# Reading a minibinder's interface with a conjugal transfer protein

The starting design is an 81-residue minibinder that rests its first and third helices against a conjugal transfer protein from Enterobacter agglomerans.

Target sequence: MKLSATAVALLCLTASYAAPSYAKDPCATVMCMYGKVTGNSGGDDCKGPEKDFFDIVKKKKGKFQASKTSDARKTFLVECKGADPSSIAEIISKFGRSS

Starting binder: GDEDEEIEEEFERKLQSIFKRLLKVYSSNKPKEKAKKELRKLKEKFKKLGEEVKDHPELQELFKEYERFFKIFIKIFFKNN

A model of the two together, with the target as the first chain:
């Protein structure tokens, strides 16, 4: 099967992967937020990853946009390629729309 | 080619499986010794996954990122128990 324009786009996605470890950490956020969903504290090491999640807020003319906030938070969590969709959905269901 | 795409897809599926089980250990109220036993099993599965992709530089970079998360998880788990 020949590589198509679509396959080239997939290769570009893999080439843009290299997020440095000093950037925000979606996988740490998934881990910490899932613990929060199940009532298990991650302690001080999860304060940053949890803040990264809750700091994602969408507003329009100063008004909180619950649905847009939820979508933006989900977009951040899906950057963790190893996180399964059902775990992300549980986090978003409980905390995605919270101000 | 096509073999590289299959290897990437299988790698991602295995990562998701391991990560899901890791989250379940984190969320469970199992006794500490049972949780440690499960973590050892996941460590071995994760180590084997790294061996399977050692000739794939891009997947090795992703593997190393998840190796760091594994170490963070271990640190968080024992700090809270």

On helix 1, the binder's Phe19 and Leu23 lie against the target's Met31, while Gln16 and Lys20 meet the target loop running from Cys80 to Asp84. On helix 3, Tyr66 touches that same loop, Phe69 covers the target's Cys27, and Phe73 also leans on Met31.

All structures and outcomes here come from prediction and its interface score, with nothing measured in an assay. Each mutant is compared with its parent, the best design up to that point. Substitutions always refer to the binder.

## Along helix 3

Q: What does R68N do?

A: Predicted binding is essentially unchanged, and the parent stays. Arg68 forms a salt bridge with the target's Asp25, whereas the shorter, neutral Asn makes no lasting contact. Some packing by the binder's Phe19 and Tyr66 also goes. The salt bridge appears dispensable, as exposed ion pairs often are.

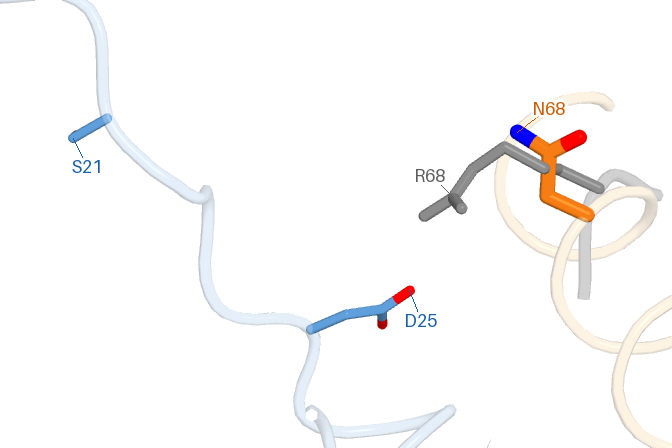
R68N near the target's Ser21 and Asp25, with the old side chain gray, the new one orange and target residues blue. In every panel, a dashed line is a polar contact in that particular model; the text goes by what most predictions agree on, which may be fewer bonds.

Q: How does I76Y fare?

A: It is about level with the parent by the score and is not kept. Ile76 touches the target's Gly42 and Asp45; the larger Tyr reaches Ala28, Met31, Cys32, Asp45 and Pro49. However, the binder shifts, and its Gln16 loses hold of the target's Lys81 and Gly82. Gains and losses may cancel.

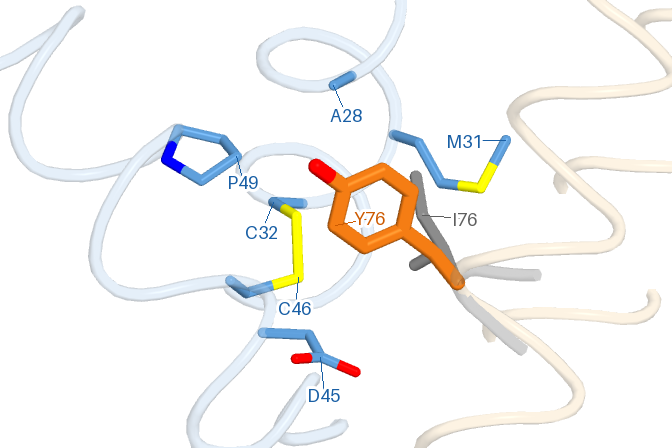
I76Y with the target's Ala28, Met31, Cys32, Asp45, Cys46 and Pro49, the old binder superposed on the new pose.

Q: What follows from K75R?

A: The score hardly moves, so Lys remains. Lys75 only grazes the target's Asp45. Arg preserves the positive charge, but this mutant cannot be placed reliably, so its contacts are uncertain.

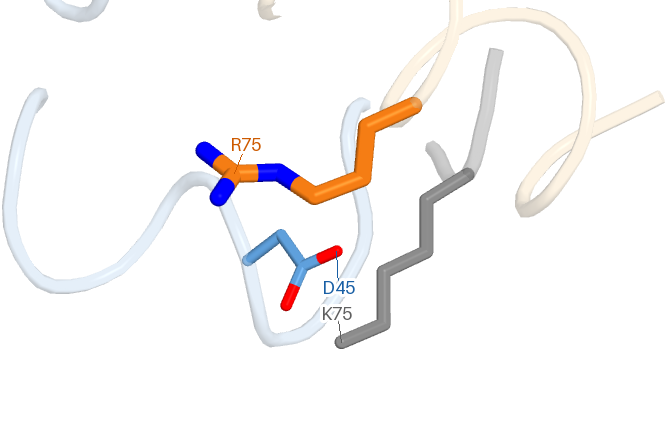
K75R beside the target's Asp45.

Q: What is the effect of E65Q?

A: It is predicted to stabilize the complex, and this mutant becomes the parent. Neither Glu nor Gln at this helix 3 position holds a steady contact. The binder repositions: its Gln16 now touches the target's Lys81, Leu22 reaches Met31 and Ile76 reaches Asn40, while Tyr66 loses its contacts. Removing a negative charge while staying polar may help, though no direct contact explains the gain.

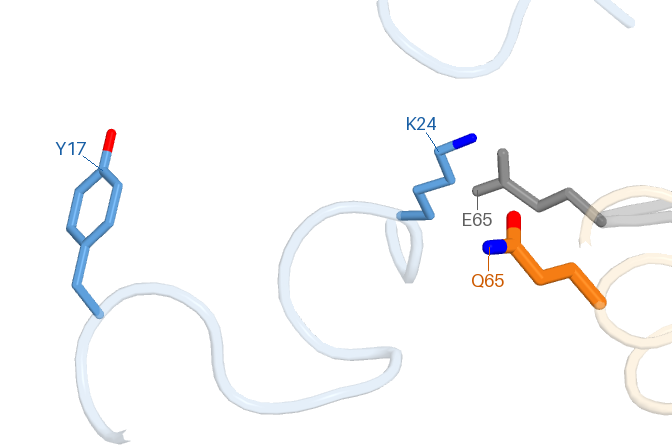
E65Q with the target's Tyr17 and Lys24.

## Positions on both binding helices

Q: What happens with S27N?

A: The modelled interaction gets much weaker, and Ser is retained. Ser27, on helix 1, sits against the target's Tyr34. The Asn mutant has no dependable pose, so crowding by the larger side chain is only a possibility.

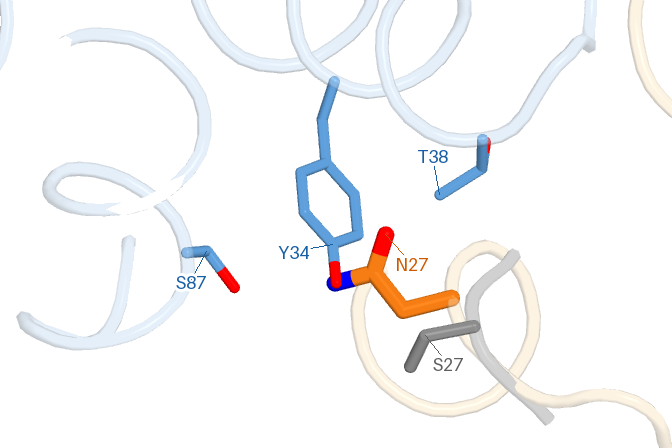
S27N with the target's Tyr34, Thr38 and Ser87, the mutant superposed on the earlier design's pose.

Q: And Q65M?

A: This mutant is far inferior by the score and is dropped. Gln65 has no stable target partner in the parent, and the Met version cannot be positioned with confidence. Met is uncharged too, so losing the original Glu's charge is apparently not enough; the polar amide may matter.

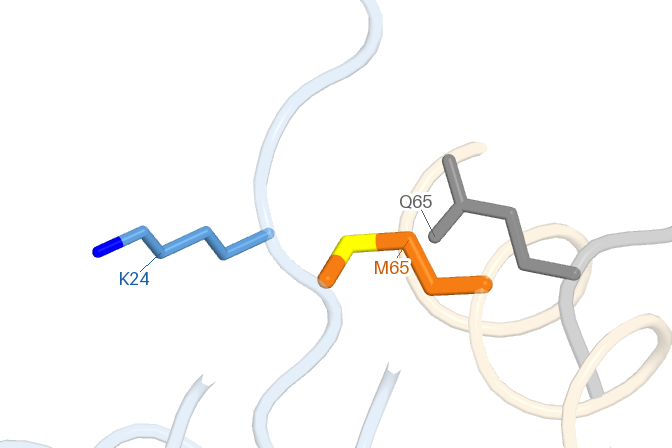
Q65M near the target's Lys24.

Q: How does L15A/Q16R compare?

A: Predicted binding is reduced, so the parent stands. On helix 1, neither Leu15 nor Ala15 engages the target. Gln16 lies against the target's Lys81 and Gly82, which Arg only brushes. The pose moves, and the binder's Phe19 loses the target's Val30, Met31 and Ala83. A long cation may suit the neighborhood of Lys81 poorly, but Ala15 could also be responsible.

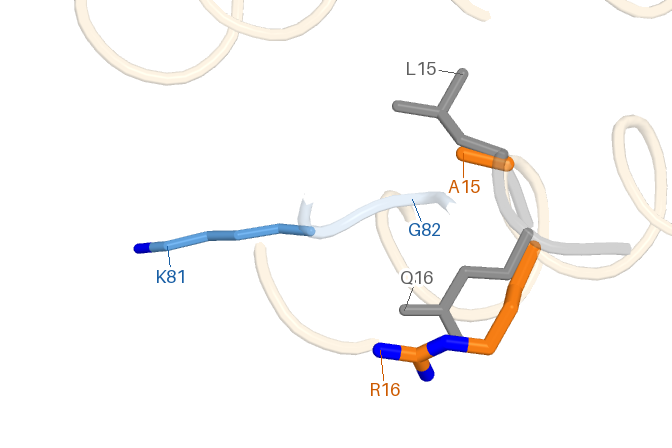
L15A/Q16R with the target's Lys81 and Gly82, the old binder superposed on the new pose.

Q: What about E5L/Q16R?

A: The pair is predicted to destabilize the complex greatly and is discarded. Glu5, early in helix 1, has no regular target contact, while Gln16 rests on the target's Lys81 and Gly82. No trustworthy pose emerges for the mutant. Arg16 is common to this loss and the previous one, which casts suspicion on it, although it is never tested alone.

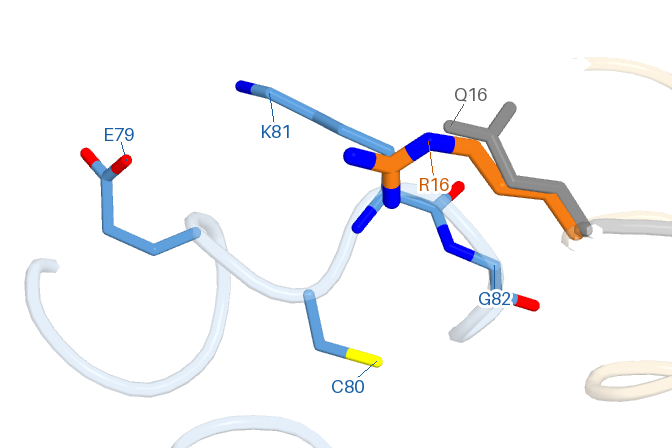
Q16R from E5L/Q16R with the target's Glu79, Cys80, Lys81 and Gly82, the mutant superposed on the earlier design's pose.

## Helix 3 opposite the target's Cys27, Met31 and Gly82

Q: What does Y66M do?

A: The modelled interaction gets much stronger, and Met66 joins Gln65 in the new parent. Tyr66 has had no steady contact since E65Q, whereas Met settles against the target's Gly82. Glycine leaves the backbone exposed, and a flexible, nonpolar chain may fit there better than a rigid ring.

The binder also shifts. Its Gln16 reaches the target's Asp84, Tyr26 hydrogen-bonds to the Gly42 backbone, and Ser27 meets Thr38. Gln16 gives up packing on Lys81, and Phe19 and Leu22 leave Met31, so the gain may reflect the whole new fit.

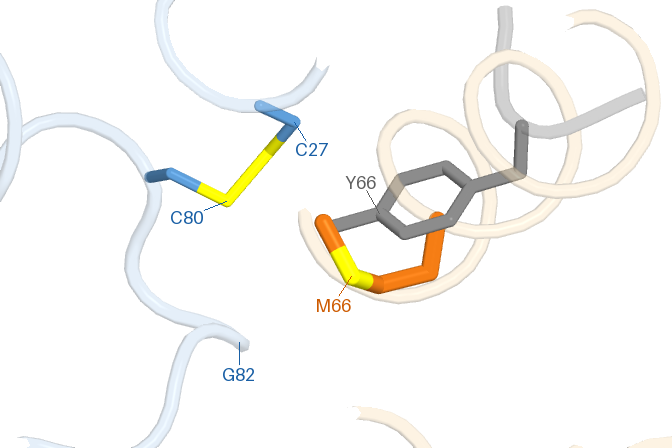
Y66M with the target's Cys27, Cys80 and Gly82.

Q: How does L62F turn out?

A: It is inferior by the score, and Leu stays. Both side chains lie against the target's Lys81, and the binder's Phe69 even gains a contact with Ala28. The contacts do not account for the decline.

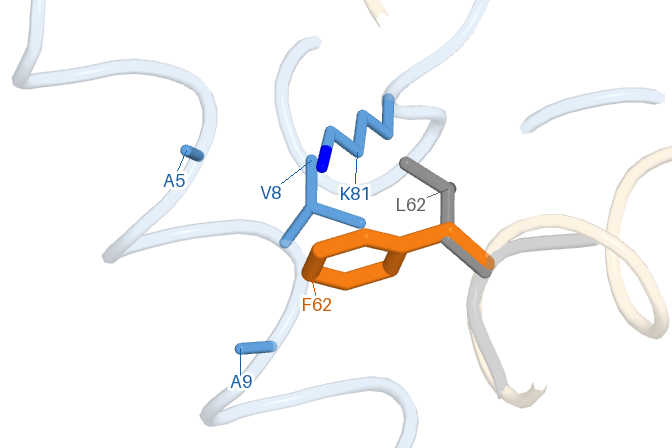
L62F with the target's Ala5, Val8, Ala9 and Lys81, the old binder superposed on the new pose.

Q: What comes of F69Y/I72V?

A: Predicted binding is reduced, and neither substitution is kept. Tyr69 preserves Phe's packing on the target's Cys27 and Met31 and adds a hydrogen bond to Asp25. The smaller Val72 loses Ile's glancing contact with Asp25 and Ala28. Elsewhere, the binder's Tyr26 gains a backbone hydrogen bond to Asn40, but Phe19, Tyr26 and Gln65 each lose some packing. Those losses may outweigh the new bonds; the two substitutions cannot be judged separately.

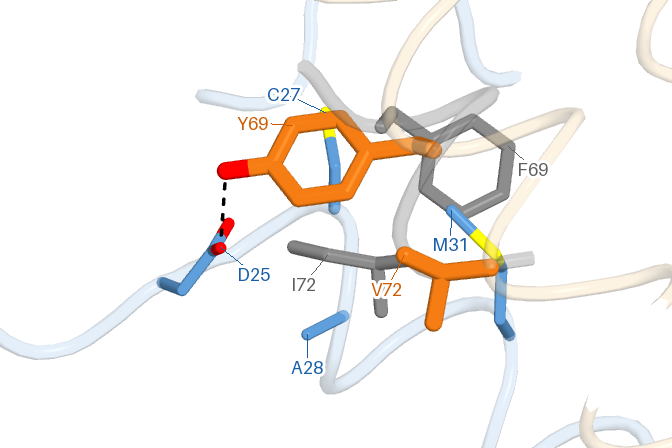
F69Y/I72V with the target's Asp25, Cys27, Ala28 and Met31.

Q: What is the result of F73A?

A: It is predicted to destabilize the complex severely, so Phe is retained. Ala still touches the target's Met31, but a methyl group probably covers far less of it than an aromatic ring. The binder's Leu62 also loses the target's Lys81, and the salt bridge from Lys75 to the target's Asp45 disappears.

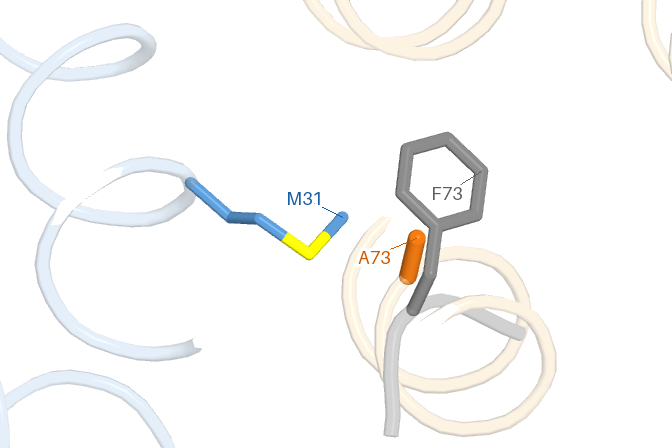
F73A against the target's Met31.

Q: And I72L?

A: Predicted binding stays about the same, as does the parent. Ile72 skims the target's Asp25 and Ala28, while Leu packs properly on Ala28. This marginal position seems to accept either isomer.

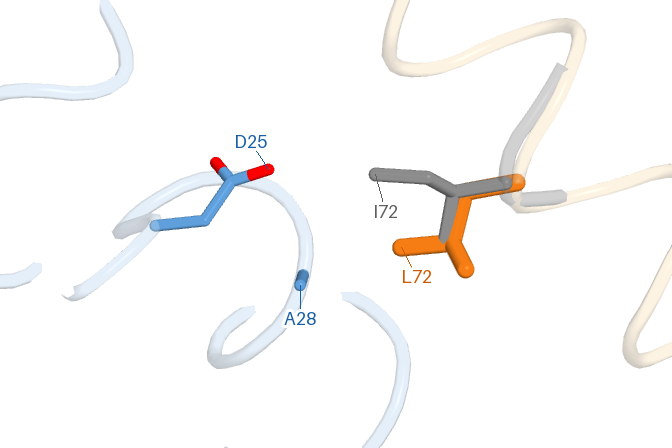
I72L with the target's Asp25 and Ala28.

## Along helix 1

Q: How does K20N fare?

A: The modelled interaction weakens sharply, and Lys stays. Lys20 lies against the target's Asp84, whereas Asn only just reaches Asp84 and Ser87. The binder's Gln16 loses Asp84 as well. Lysine's length and positive charge plausibly both suit this acidic spot.

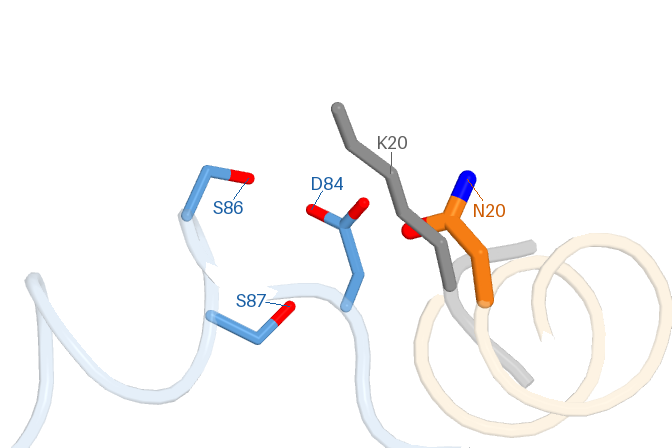
K20N with the target's Asp84, Ser86 and Ser87.

Q: What does E6K/E12Q do?

A: Predicted binding is improved, and both substitutions pass into the parent. Position 6 makes no persistent contact as Glu or Lys. Glu12 makes none either, but Gln12 hydrogen-bonds to the backbone of the target's Lys81, and the binder's Gln16 adds a bond to the Ala83 backbone. An amide can donate a hydrogen bond where a carboxylate cannot. The pair also makes the binder less negative, so neither substitution can take sole credit.

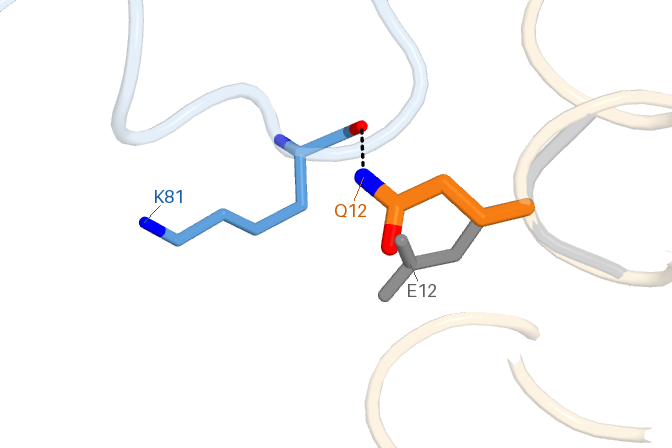
E12Q from E6K/E12Q beside the target's Lys81.

Q: What does S27N do in this parent?

A: It is far inferior by the score and is rejected. Ser27 touches the target's Tyr34 and Thr38 and makes a backbone hydrogen bond to Asn40. Asn keeps the packing and bonds to Thr38, but the link to Asn40 goes. The binder's Asn80 also loses the target's Gly42, and Phe19 loses Cys27. Together with the earlier S27N result, this suggests a site better suited to a small side chain.

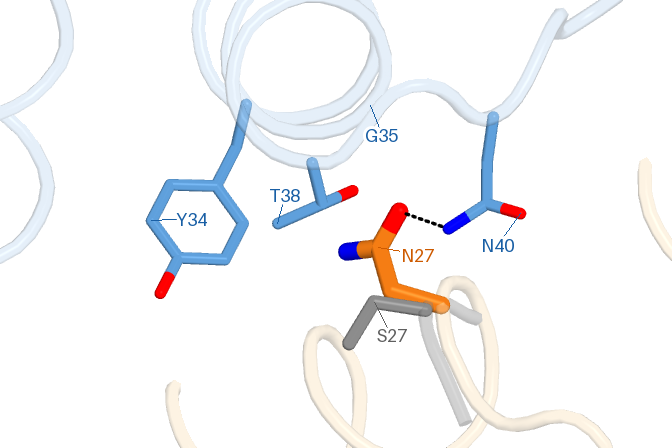
S27N with the target's Tyr34, Gly35, Thr38 and Asn40, the old binder superposed on the new pose.

## The whole interface

The best design carries E6K/E12Q/E65Q/Y66M. It is far superior to the start by the score, and its interface is predicted with confidence.

Final binder: GDEDEKIEEEFQRKLQSIFKRLLKVYSSNKPKEKAKKELRKLKEKFKKLGEEVKDHPELQELFKQMERFFKIFIKIFFKNN

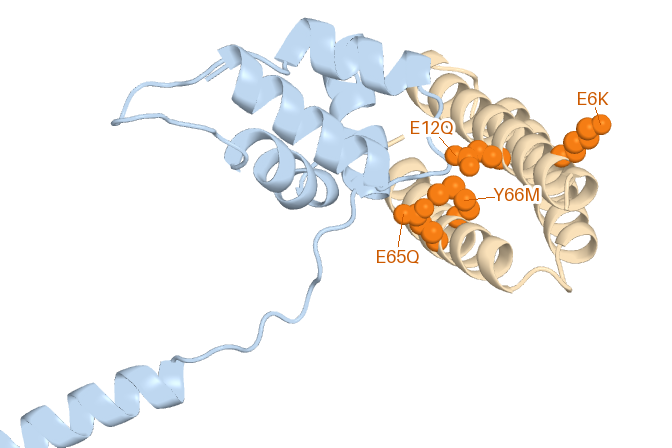
The final complex, with the target pale blue, the binder pale orange and side chains that differ from the start as orange spheres.

The predictions favor nonpolar cover for the target's Cys27, Val30, Met31 and Tyr34, supplied by the binder's Phe19, Leu23, Tyr26, Phe69, Phe73 and Ile76. Of these, only position 73 is tested by truncation, and it appears to need its bulk.

At the target's Glu79 to Asp84 stretch, they favor neutral amides that bond to exposed backbone, as the binder's Gln12, Gln16 and Gln65 do in the final model. Alongside them, flexible Met66 suits the target's Gly82, Leu62 suits Lys81, and long, positive Lys20 suits Asp84. Near the target's Tyr34 and Thr38, small Ser27 is preferred. The binder's Lys75 and Lys79 pair with the target's Asp45, though the value of those bridges is not isolated.

The predictions argue against Asn at binder positions 20 or 27, Phe at 62, Met at 65 and Ala at 73, and less certainly against Arg at 16 and the F69Y/I72V pair. An added local contact brings no reliable predicted gain, so each substitution is best judged by how both helices sit afterwards.